Engineer: The feature that stands out on this target is a single loop glutamate, met by a cluster of heavy-chain side chains. The target is recorded only as "Cytoplasmic protein", and the binder is an antibody Fv. Residues are numbered sequentially along each chain.

Target sequence: MRDNDPLVTNPELYTLIFENDRVRVLRYLDHPGDRTAPHSHPDSVMVTLSDFTRRITAGEREVEVDLPAGQARWVAAQQHAGENIGTSRTHSIFIELKEPQPAHLTTPIDTIGPTSH
Starting heavy and light chains: VH: DVQLQESGPSLVKPSQTLSLTCSVTGDSITKVRWSWIRKFPGNRLEYMGYVGRRGNTGYNPSLKSRISITRDTSKNQYYLDLNSVTTEDTATYYCANLNADYWGQGTLVTVSA VL: DIVLTQSPATLSVTPGNSVSLSCRASQSIEDLLHWYQQKSHESPRLLIKFANILQSGIPSRFSGSGSGTDFTLSINSVETEDFGMYFCQQDDSAPPTFGGGTKLEIK

A model of the two together, with the target as the first chain:
Amino acid sequence: MRDNDPLVTNPELYTLIFENDRVRVLRYLDHPGDRTAPHSHPDSVMVTLSDFTRRITAGEREVEVDLPAGQARWVAAQQHAGENIGTSRTHSIFIELKEPQPAHLTTPIDTIGPTSH
Amino acid sequence: DVQLQESGPSLVKPSQTLSLTCSVTGDSITKVRWSWIRKFPGNRLEYMGYVGRRGNTGYNPSLKSRISITRDTSKNQYYLDLNSVTTEDTATYYCANLNADYWGQGTLVTVSA
Amino acid sequence: DIVLTQSPATLSVTPGNSVSLSCRASQSIEDLLHWYQQKSHESPRLLIKFANILQSGIPSRFSGSGSGTDFTLSINSVETEDFGMYFCQQDDSAPPTFGGGTKLEIK
């Protein structure tokens, strides 16, 4: 396991659901005021299971996201930390992709988290 | 890798403050939240409270007037203070992080005159 | 506080037989229920998170099911090392709370 792996850096917040040759699926649960240590995700799909508001920080950049339950969102590969700044728990599933990013990308929909400029 | 060990007195008199130390080795205490949990005679478990990554705390409302959880990051230790104890506070006290499955070995504290 | 009621309080079983332990919550906690084992003179050990996610290193004879208010821990073909206390714990609402436990003992 990598030192920046969410299961290593944030073992109290991320839980492994299953893993195969193509994906690793994690469950994320926190409560208001919780924050993560910095960690990395590969390209992932995040599914929201609760309404939540988070501050996501990557390096010097940060973004606040406010998402309803029942969303499926793209998370481009990134290293970040997050904080629950809302009044409800953050409850989500990450489906991490093991296949490398295609050599030629079609335009993806919006990504969650700060982007590099 | 991560090891937790409780220390402190095994006997405390009623009305005094119960004070325990959890020493953490194998990682920095600033990486996760750290909790105190106690097990009463008869096997009932009670979550007491935590100190979080930034030093923020949360306490079980049943204990909030009596409990304080603090830490010293330079010693990699965190602490429990429980004021005004009675014999009903006799229990085995654990330092822990539930969801990461980190537990100390537990220390029995008896409250008796 | 959310009350978790475990039953039975004591369950006597001959090794090799299968058992089911019950945990009922006083209100819906979705699947935010975790199971712990505690053997004599040991610290608790996490078995299952989120009602049914078996933790690494836990034998596959352990499984969990349920959601909402009714949850079950199952042990297929109990082994001698399985005897001890079993606790459920909810992580839906602060403070986290535990059930009263089920003692699994040899018949």
């Amino acid at each position: 396991m990598r030192d920046n792996d969410p299961l290593v850096t944030n073992p109290e917040l991320y839980t492994l659901i299953f893993e195969n040759d193509r994906v690793r699926v994690l469950r994320y649960l926190d409560h208001p005021g919780d924050r993560t240590a910095p960690h990395s995700h590969p390209d992932s799909v995040m599914v929201t299971l609760s309404d939540f508001t988070r501050r996501i920080t990557a390096g010097e950049r940060e973004v606040e996201v406010d998402l309803p339950a029942g969303q499926a969102r793209w998370v481009a590969a990134q290293q970040h930390a997050g904080e629950n700044i809302g009044t409800s728990r953050t409850h989500s599933i990450f489906i991490e992709l093991k296949e490398p990013q295609p050599a030629h990308l079609t335009t993806p929909i919006d990504t969650i988290g700060p982007t590099s400029h | 890798d991560v090891q937790l060990q409780e220390s402190g007195p095994s006997l405390v008199k009623p009305s005094q403050t119960l004070s325990l130390t959890c020493s953490v080795t194998g990682d920095s205490i600033t990486k996760v939240r750290w909790s105190w949990i106690r097990k009463f005679p008869g096997n009932r478990l009670e979550y007491m409270g935590y100190v979080g990554r930034r030093g923020n705390t949360g306490y079980n409302p049943s204990l909030k007037s009596r409990i304080s959880i603090t830490r010293d990051t330079s010693k990699n230790q965190y602490y429990l203070d429980l004021n005004s104890v009675t014999t009903e506070d006799t229990a085995t006290y654990y330092c822990a992080n539930l969801n990461a499955d980190y537990w100390g070995q537990g220390t029995l504290v008896t409250v008796s005159a | 506080d959310i009350v978790l009621t475990q039953s039975p309080a004591t369950l006597s079983v001959t090794p090799g037989n299968s058992v089911s332990l019950s945990c009922r919550a006083s209100q819906s906690i979705e699947d935010l229920l975790h199971w712990y084992q505690q053997k004599s003179h040991e610290s608790p050990r996490l078995l299952i998170k989120f009602a049914n996610i078996l933790q690494s290193g836990i034998p596959s004879r352990f499984s969990g099911s349920g959601s909402g208010t009714d949850f079950t821990l199952s042990i297929n073909s109990v082994e001698t090392e399985d005897f001890g206390m079993y606790f459920c714990q909810q992580d839906d609402s602060a403070p986290p709370t535990f059930g009263g436990g089920t003692k699994l003992e040899i018949k």

What holds the two together at the start?

Analyst: Structures and outcomes here are all computed, not measured; the binding effects are plausible, but they are only predictions. In the starting model, target Glu12 meets heavy-chain Val32, Arg33, Arg53, Asn97, Asn99 and Ala100. Arg33 also forms a salt bridge with target Asp34. The light chain covers a strand surface: Glu30 and Asp92 pair with target Arg89, Asp31 pairs with Arg27, and Leu32 and Phe50 lie against Leu29. Each mutant is compared with the best design so far, which changes only when a mutant is predicted to bind better.

Engineer: Take heavy-chain Asn56→Asp + light-chain Lys49→Ala + light-chain Phe50→Trp. What happens?

Analyst: The mutant is predicted to bind far worse, so the start is kept. Lys49 hydrogen-bonds to target Thr15 and Phe50 covers Thr15, Arg27 and Leu29, while Asn56 has no lasting contact. The model gives no dependable placement for the mutant. Alanine is probably too short to replace lysine's contacts, but the three effects can't be separated.

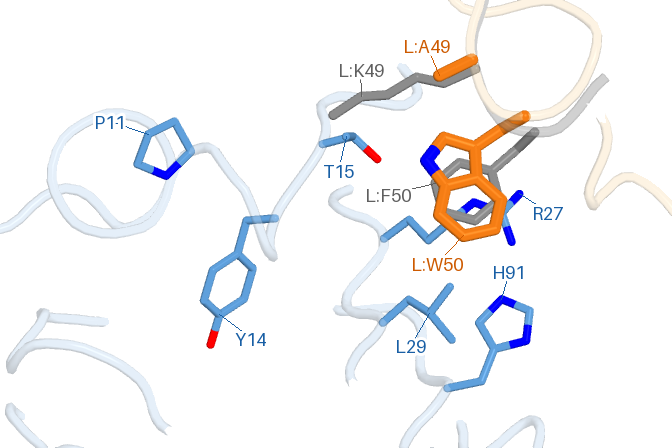
Close-up of light-chain Phe50→Trp and Lys49→Ala near target Thr15, Arg27 and Leu29, with old side chains gray, new ones orange and target residues blue. These views use one predicted model apiece and draw its polar contacts as dashes; only those that persist from model to model count as bonds in the text.

Engineer: And light-chain Leu32→Lys + light-chain Lys49→Gln + light-chain Asp92→Asn?

Analyst: Binding is predicted to weaken greatly, and the start remains the best design so far. Leu32, in CDR-L1, rests on target Leu29, Arg89 and His91; Lys49 holds Thr15; Asp92 pairs with Arg89. No reliable new contacts can be read for the mutant. A likely problem is the positive charge of Lys32 beside target Arg89, though the other two replacements may contribute.

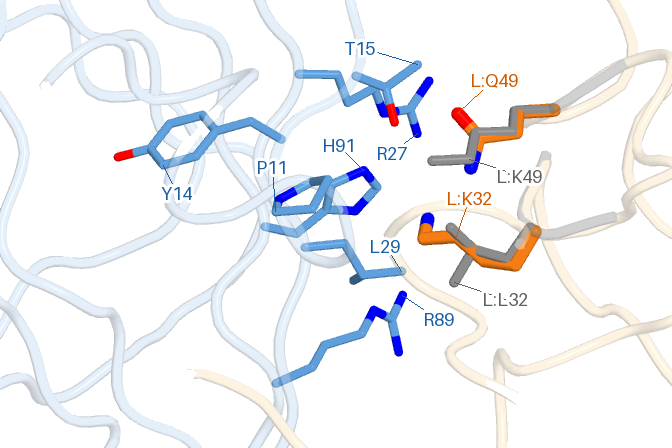
Close-up of light-chain Leu32→Lys and Lys49→Gln, laid onto the earlier design's pose, near target Thr15, Leu29, Arg89 and His91.

Engineer: Light-chain Ala94 sits in CDR-L3 without a steady target contact. What does Ala94→Arg do?

Analyst: It is predicted to strengthen binding, and Arg94 is carried forward. The new side chain lies against target His31 and forms a salt bridge with Asp34. Heavy-chain Asn99 also gains a hydrogen bond to the backbone of Glu12. The replacement stands alone, so the gain belongs to it, most likely because a long, positive side chain can reach an acid that alanine can't.

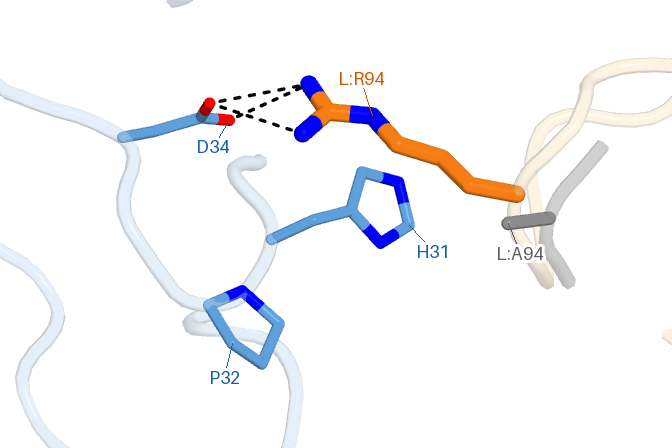
Close-up of light-chain Ala94→Arg near target His31, Pro32 and Asp34.

Engineer: With Arg94 in place, consider heavy-chain Leu98→Tyr, in CDR-H3.

Analyst: This mutant is predicted to bind far worse; the replacement is dropped. Leu98 makes no steady contact with the target, and the mutant's position is too uncertain to interpret. Contacts therefore don't explain the loss. Tyrosine's larger, more polar side chain may disturb the loop around it, but that is only an inference.

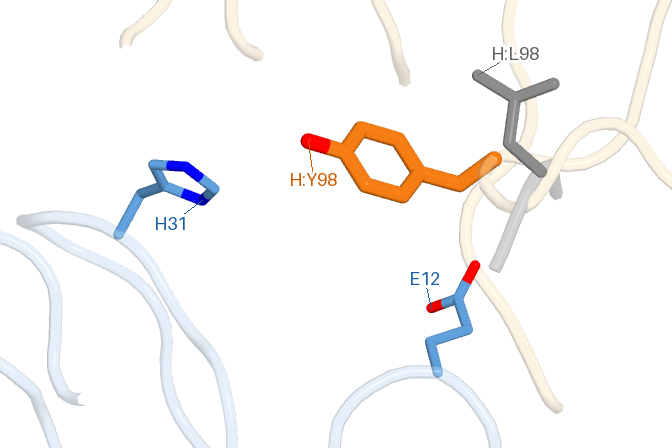
Close-up of heavy-chain Leu98→Tyr near target Glu12 and His31.

Engineer: What about heavy-chain Arg33→Asn + heavy-chain Ala100→Phe + light-chain Asp91→Lys?

Analyst: Binding is predicted to be far weaker, and the best design so far stands. Before the change, Arg33 pairs with target Asp34, Ala100 touches Pro11 and Glu12, and Asp91 lies on Leu29 while its backbone hydrogen-bonds to His31. Afterwards, no trustworthy arrangement emerges. Neutral asparagine can't replace arginine's salt bridge, which probably hurts, but the share owed to each replacement is unknown.

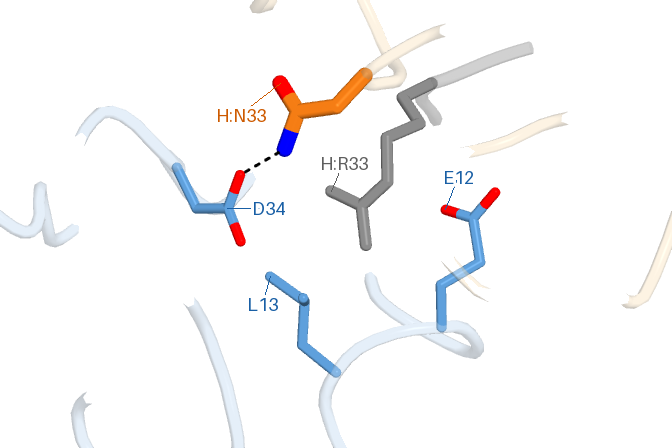
Close-up of heavy-chain Arg33→Asn near target Glu12, Leu13 and Asp34.

Engineer: Light-chain Asn52, in CDR-L2, has no steady target contact. Does Asn52→Tyr change anything?

Analyst: Predicted binding is about the same, so the replacement isn't adopted. Tyr52 only grazes target Arg27. The larger aromatic side chain seems to find too little surface there to matter.

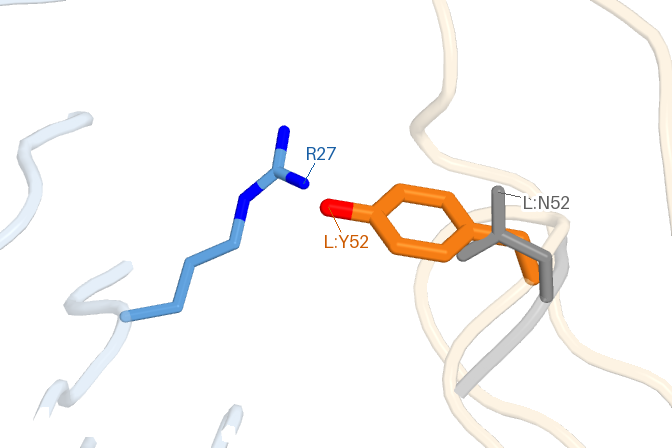
Close-up of light-chain Asn52→Tyr near target Arg27.

Engineer: Now a group of nonpolar exchanges: heavy-chain Val32→Leu + light-chain Leu32→Ile + light-chain Ile53→Met.

Analyst: The mutant is predicted to bind about as well as the best design so far, which is retained. Leu32 in the heavy chain still covers target Pro11 and Glu12, Ile32 in the light chain still covers Leu29, Arg89 and His91, and Met53 still touches Ile17. Elsewhere, heavy-chain Arg53 gains a hydrogen bond to the backbone of Thr36, while Lys31 loses its contacts with Val8 and Thr9 and Ala100 leaves Pro11. Similar nonpolar side chains probably do similar work here.

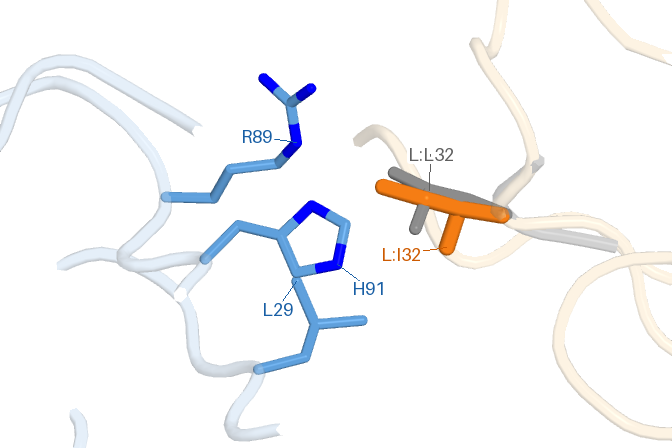
Close-up of light-chain Leu32→Ile near target Leu29, Arg89 and His91.

Engineer: Heavy-chain Lys31 is in CDR-H1. What follows from Lys31→Arg?

Analyst: No real change in binding is predicted, and lysine stays. Lys31 hydrogen-bonds to the backbone of target Val8 and lies on Thr9; Arg31 keeps both contacts and adds a hydrogen bond to the backbone of Thr9. Both side chains are long and positive, which likely explains the near-equal result.

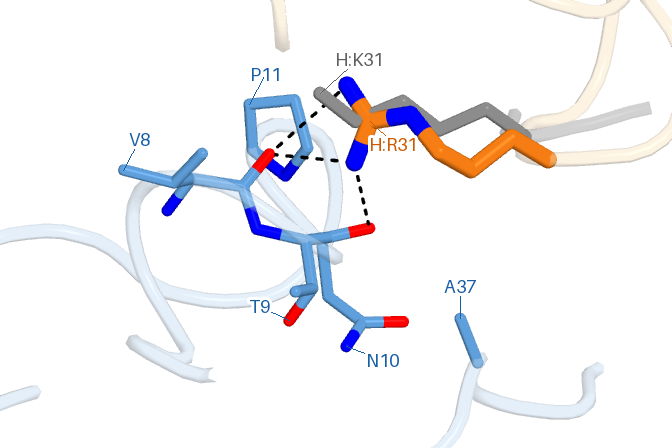
Close-up of heavy-chain Lys31→Arg near target Val8, Thr9 and Asn10.

Engineer: Same loop, different chemistry: heavy-chain Lys31→Val + heavy-chain Arg33→Tyr + light-chain Ile53→Val.

Analyst: That combination is predicted to weaken binding severely, so none of it is kept. Val31 loses Val8 and Thr9 and merely brushes Glu12. Tyr33 lies on Asp34, keeps the backbone hydrogen bond to Glu12 and gains one to the backbone of Arg35, but the salt bridge is gone. Val53 loses Ile17, and heavy-chain Arg53 loses contacts with Arg35, Thr36 and Ala37. Tyrosine's lack of positive charge opposite Asp34 is a plausible contributor, not an isolated cause.

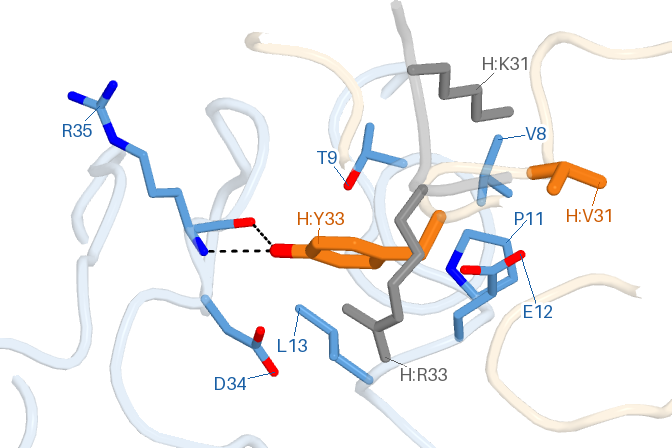
Close-up of heavy-chain Arg33→Tyr and Lys31→Val near target Val8, Thr9, Glu12 and Asp34.

Engineer: How does light-chain Glu30→Met + light-chain Ile53→Leu + light-chain Arg94→Ile fare?

Analyst: It is predicted to bind worse, and the best design so far is unchanged. Met30 gives up the salt bridge with target Arg89 and settles on Leu49. Ile94 still touches His31 but loses the salt bridge with Asp34, and Leu53 has only faint contact with Thr15, Leu16 and Ile17. Heavy-chain Arg33 and light-chain Asp91 gain contacts, while heavy-chain Lys31 and Ala100 lose some. Giving up two charge pairs probably costs more than the new contacts return, though the replacements aren't separated.

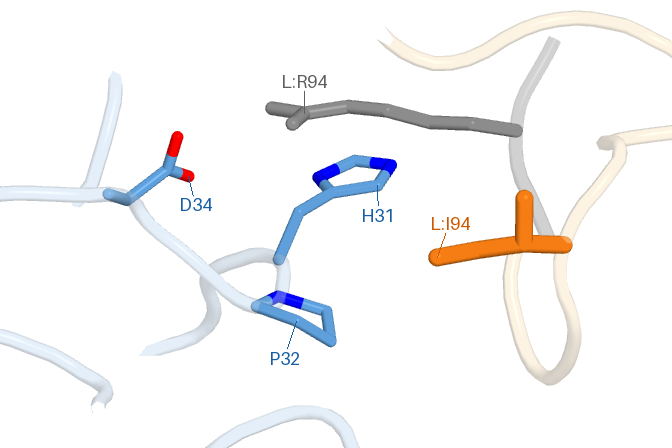
Close-up of light-chain Arg94→Ile near target His31, Pro32 and Asp34.

Engineer: Then light-chain Glu30→Arg by itself?

Analyst: Predicted binding becomes far worse; Glu30 stays. In the best design so far it forms a salt bridge with target Arg89. The mutant has no placement firm enough to describe. Since this is a single replacement, the loss can be assigned to it, and repulsion between two positive side chains is the likely reason.

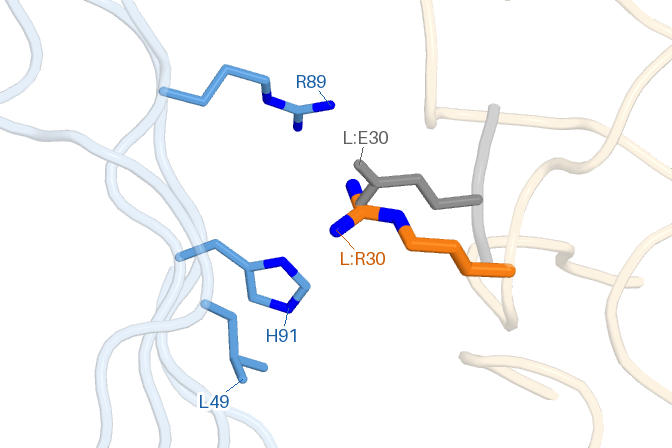
Close-up of light-chain Glu30→Arg near target Leu49, Arg89 and His91.

Engineer: Try light-chain Glu30→Asp + light-chain Leu32→Ile + light-chain Asp92→Ser.

Analyst: This mutant is predicted to bind better, and all three replacements are carried forward. Asp30 keeps the salt bridge with target Arg89, and Ile32 keeps the contacts with Leu29, Arg89 and His91. Ser92 loses its own salt bridge with Arg89 and makes only slight contact there and at His31. The contacts don't show where the gain comes from, and no single replacement can take the credit.

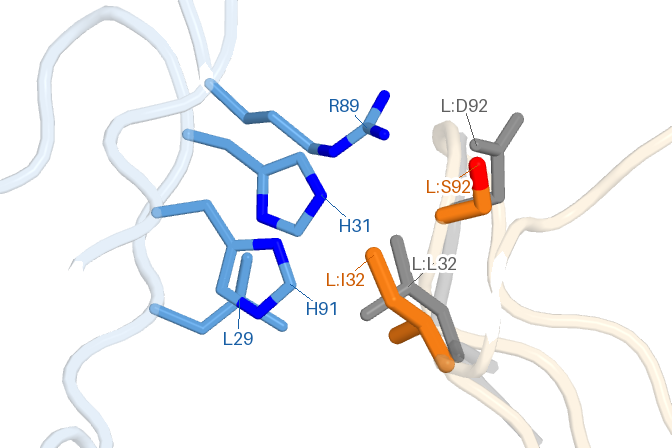
Close-up of light-chain Leu32→Ile and Asp92→Ser near target Leu29, His31, Arg89 and His91.

Engineer: From that design, what does light-chain Ile32→Phe do?

Analyst: It is predicted to weaken binding greatly, so Ile32 remains. Isoleucine rests on target Leu29, Arg89 and His91, whereas the phenylalanine mutant has no settled pose to compare. The change is isolated. Phenylalanine is bulkier and aromatic, and may simply be too large for this spot.

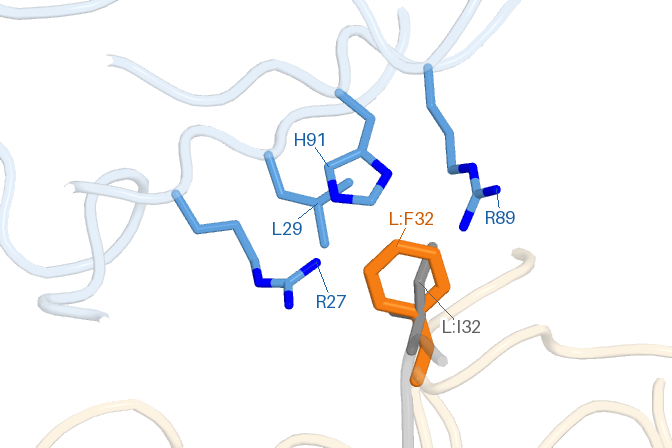
Close-up of light-chain Ile32→Phe near target Leu29, Arg89 and His91.

Engineer: Next, heavy-chain Lys31→Arg + heavy-chain Val32→Leu + light-chain Asn52→Tyr.

Analyst: Predicted binding is essentially level with the best design so far, which is kept. Arg31 lightly touches target Val8 and Thr9, where Lys31 now only grazes Thr9. Leu32 covers Pro11 and Glu12 as valine does, and Tyr52 just reaches Ile17 and Arg27. Charge is preserved at 31 and nonpolar character at 32, which fits the small effect.

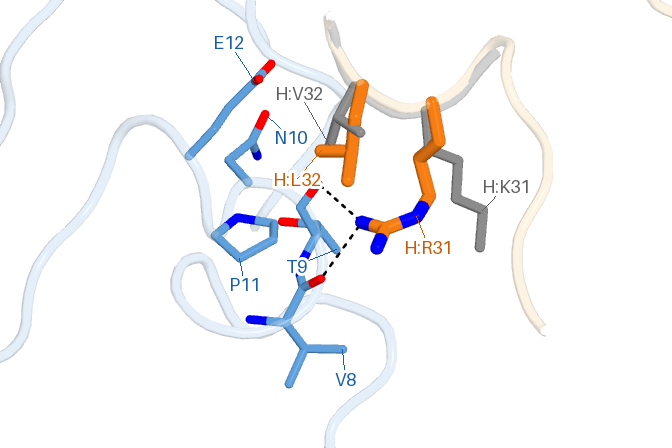
Close-up of heavy-chain Val32→Leu and Lys31→Arg near target Val8, Thr9, Pro11 and Glu12.

Engineer: And heavy-chain Tyr102→Leu + light-chain Ile53→Gly + light-chain Arg94→Lys?

Analyst: The mutant is predicted to bind worse and isn't adopted. Lys94 keeps both the contact with target His31 and the salt bridge with Asp34. Gly53, however, loses Thr15 and Ile17, and Leu102 loses a slight touch on Pro11. Heavy-chain Arg53 and Arg54 each lose a contact, Asn99 shifts its hydrogen bond from the backbone of Glu12 to that of Pro11, and light-chain Ser92 gains one to Arg89. Glycine's missing side chain is a likely weakness, but the test doesn't isolate it.

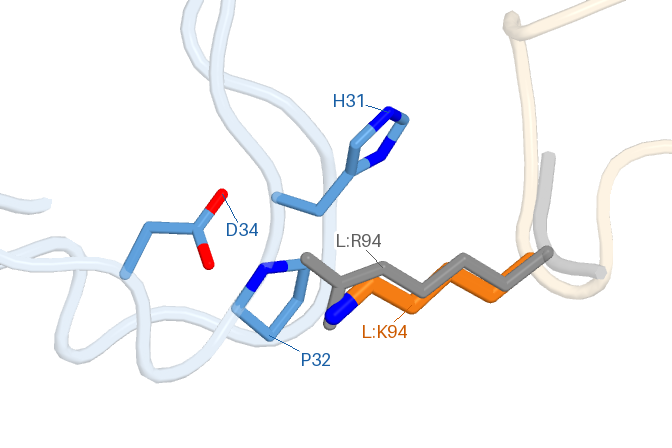
Close-up of light-chain Arg94→Lys near target His31, Pro32 and Asp34.

Engineer: Consider heavy-chain Tyr102→His + light-chain Ile32→Ser + light-chain Phe50→Leu.

Analyst: A large loss of binding is predicted, and the best design so far stands. Ile32 and Phe50 both cover target Leu29, with Phe50 also reaching Thr15 and Arg27; Tyr102 barely meets Pro11. The mutant's contacts can't be read with confidence. Small, polar serine probably offers too little nonpolar surface to Leu29, but the other replacements may matter as well.

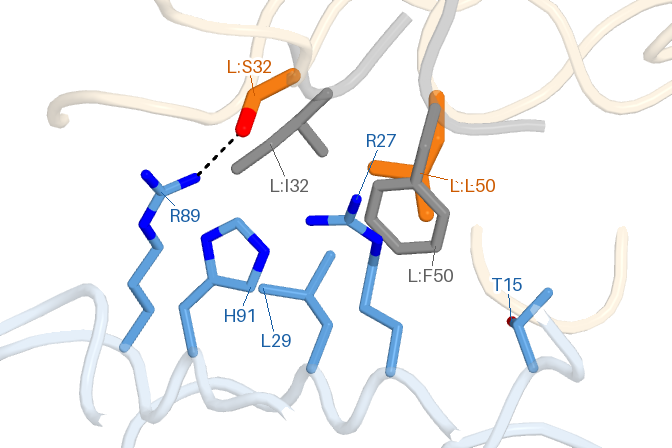
Close-up of light-chain Phe50→Leu and Ile32→Ser near target Thr15, Arg27, Leu29 and Arg89.

Engineer: Light-chain Arg94→Gln, alone: what is the effect?

Analyst: It is predicted to bind worse, so Arg94 stays. Gln94 still lies on target His31 and hydrogen-bonds to it, and light-chain Asp91 gains a hydrogen bond to the same histidine. The salt bridge with Asp34 disappears. Glutamine is polar but uncharged, so the lost charge pairing is the likely reason.

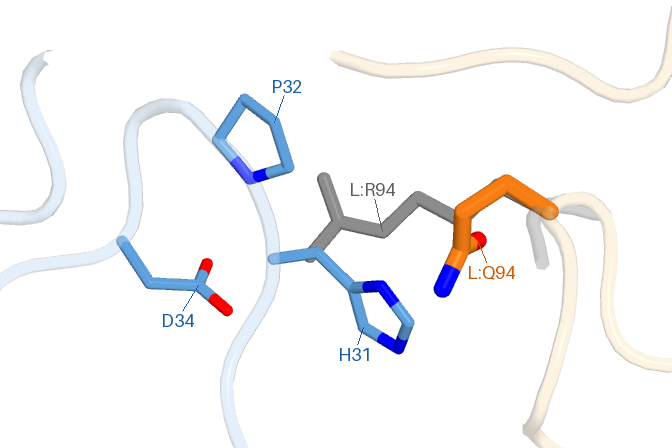
Close-up of light-chain Arg94→Gln near target His31, Pro32 and Asp34.

Engineer: What about heavy-chain Asn99→His + heavy-chain Tyr102→Leu + light-chain Ile32→Leu?

Analyst: Binding is predicted to weaken, and the best design so far is kept. His99 still lies on target Glu12 but loses the hydrogen bond to its backbone. Leu102 loses Pro11, while light-chain Leu32 keeps all of isoleucine's contacts. Heavy-chain Arg33 gains a salt bridge with Glu12 and Arg53 a hydrogen bond to the backbone of Thr36, but Ala100 leaves Pro11 and light-chain Lys49 loses Thr15. These mixed changes don't identify one cause.

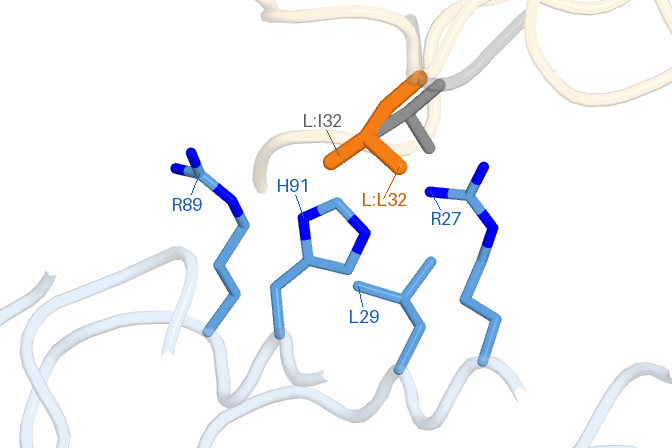
Close-up of light-chain Ile32→Leu near target Leu29, Arg89 and His91.

Engineer: Which design is the overall best, then?

Analyst: It is the start with four light-chain replacements: Glu30→Asp, Leu32→Ile, Asp92→Ser and Ala94→Arg. It is predicted to bind far better than the start, with moderate confidence in the modelled interface.

Final heavy and light chains: VH: DVQLQESGPSLVKPSQTLSLTCSVTGDSITKVRWSWIRKFPGNRLEYMGYVGRRGNTGYNPSLKSRISITRDTSKNQYYLDLNSVTTEDTATYYCANLNADYWGQGTLVTVSA VL: DIVLTQSPATLSVTPGNSVSLSCRASQSIDDILHWYQQKSHESPRLLIKFANILQSGIPSRFSGSGSGTDFTLSINSVETEDFGMYFCQQDSSRPPTFGGGTKLEIK

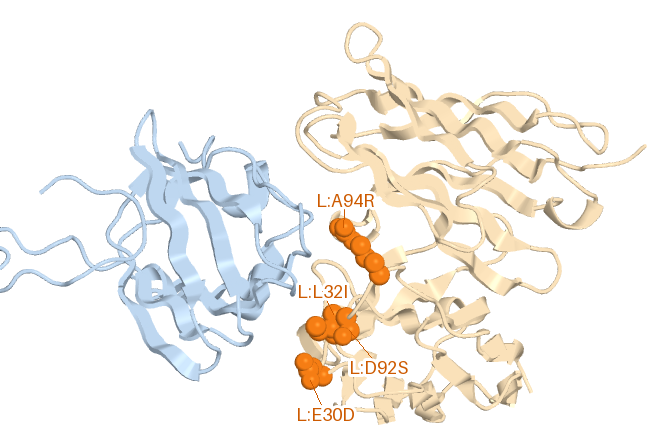
The whole final complex, with the target pale blue, the binder pale orange, and side chains that differ from the start shown as orange spheres.

Engineer: What does this target want from a binder?

Analyst: The predictions favor matching its charges. Light-chain 94 wants arginine to meet target Asp34: gaining it helps, and changing it alone to glutamine hurts. Lysine keeps the contacts, but its value is unresolved because it was tried only in a weaker combination. Light-chain 30 wants an acid facing Arg89; arginine there is clearly disfavored. Heavy-chain Arg33 also appears valuable opposite Asp34, although both neutral substitutes came with other replacements. Light-chain Asp31 pairs with Arg27 but was never varied.

Between those charges, light-chain 32 favors a compact, nonpolar side chain such as leucine or isoleucine against Leu29. Phenylalanine alone is strongly disfavored, and lysine and serine appear only in failing groups. Keeping Phe50 and Lys49 is prudent, as is a side chain at 53 that reaches Ile17, but the evidence for all three is entangled.

On the heavy chain, position 31 accepts lysine or arginine, and 32 accepts valine or leucine beside Pro11 and Glu12. Asn99 is best left to hold Glu12, with some doubt. Tyrosine at 98 is to be avoided even though leucine there lacks a steady contact. Tyrosine at light-chain 52 brings no predicted benefit, and serine at 92 is acceptable within the final combination, so not every charge near Arg89 has to be kept.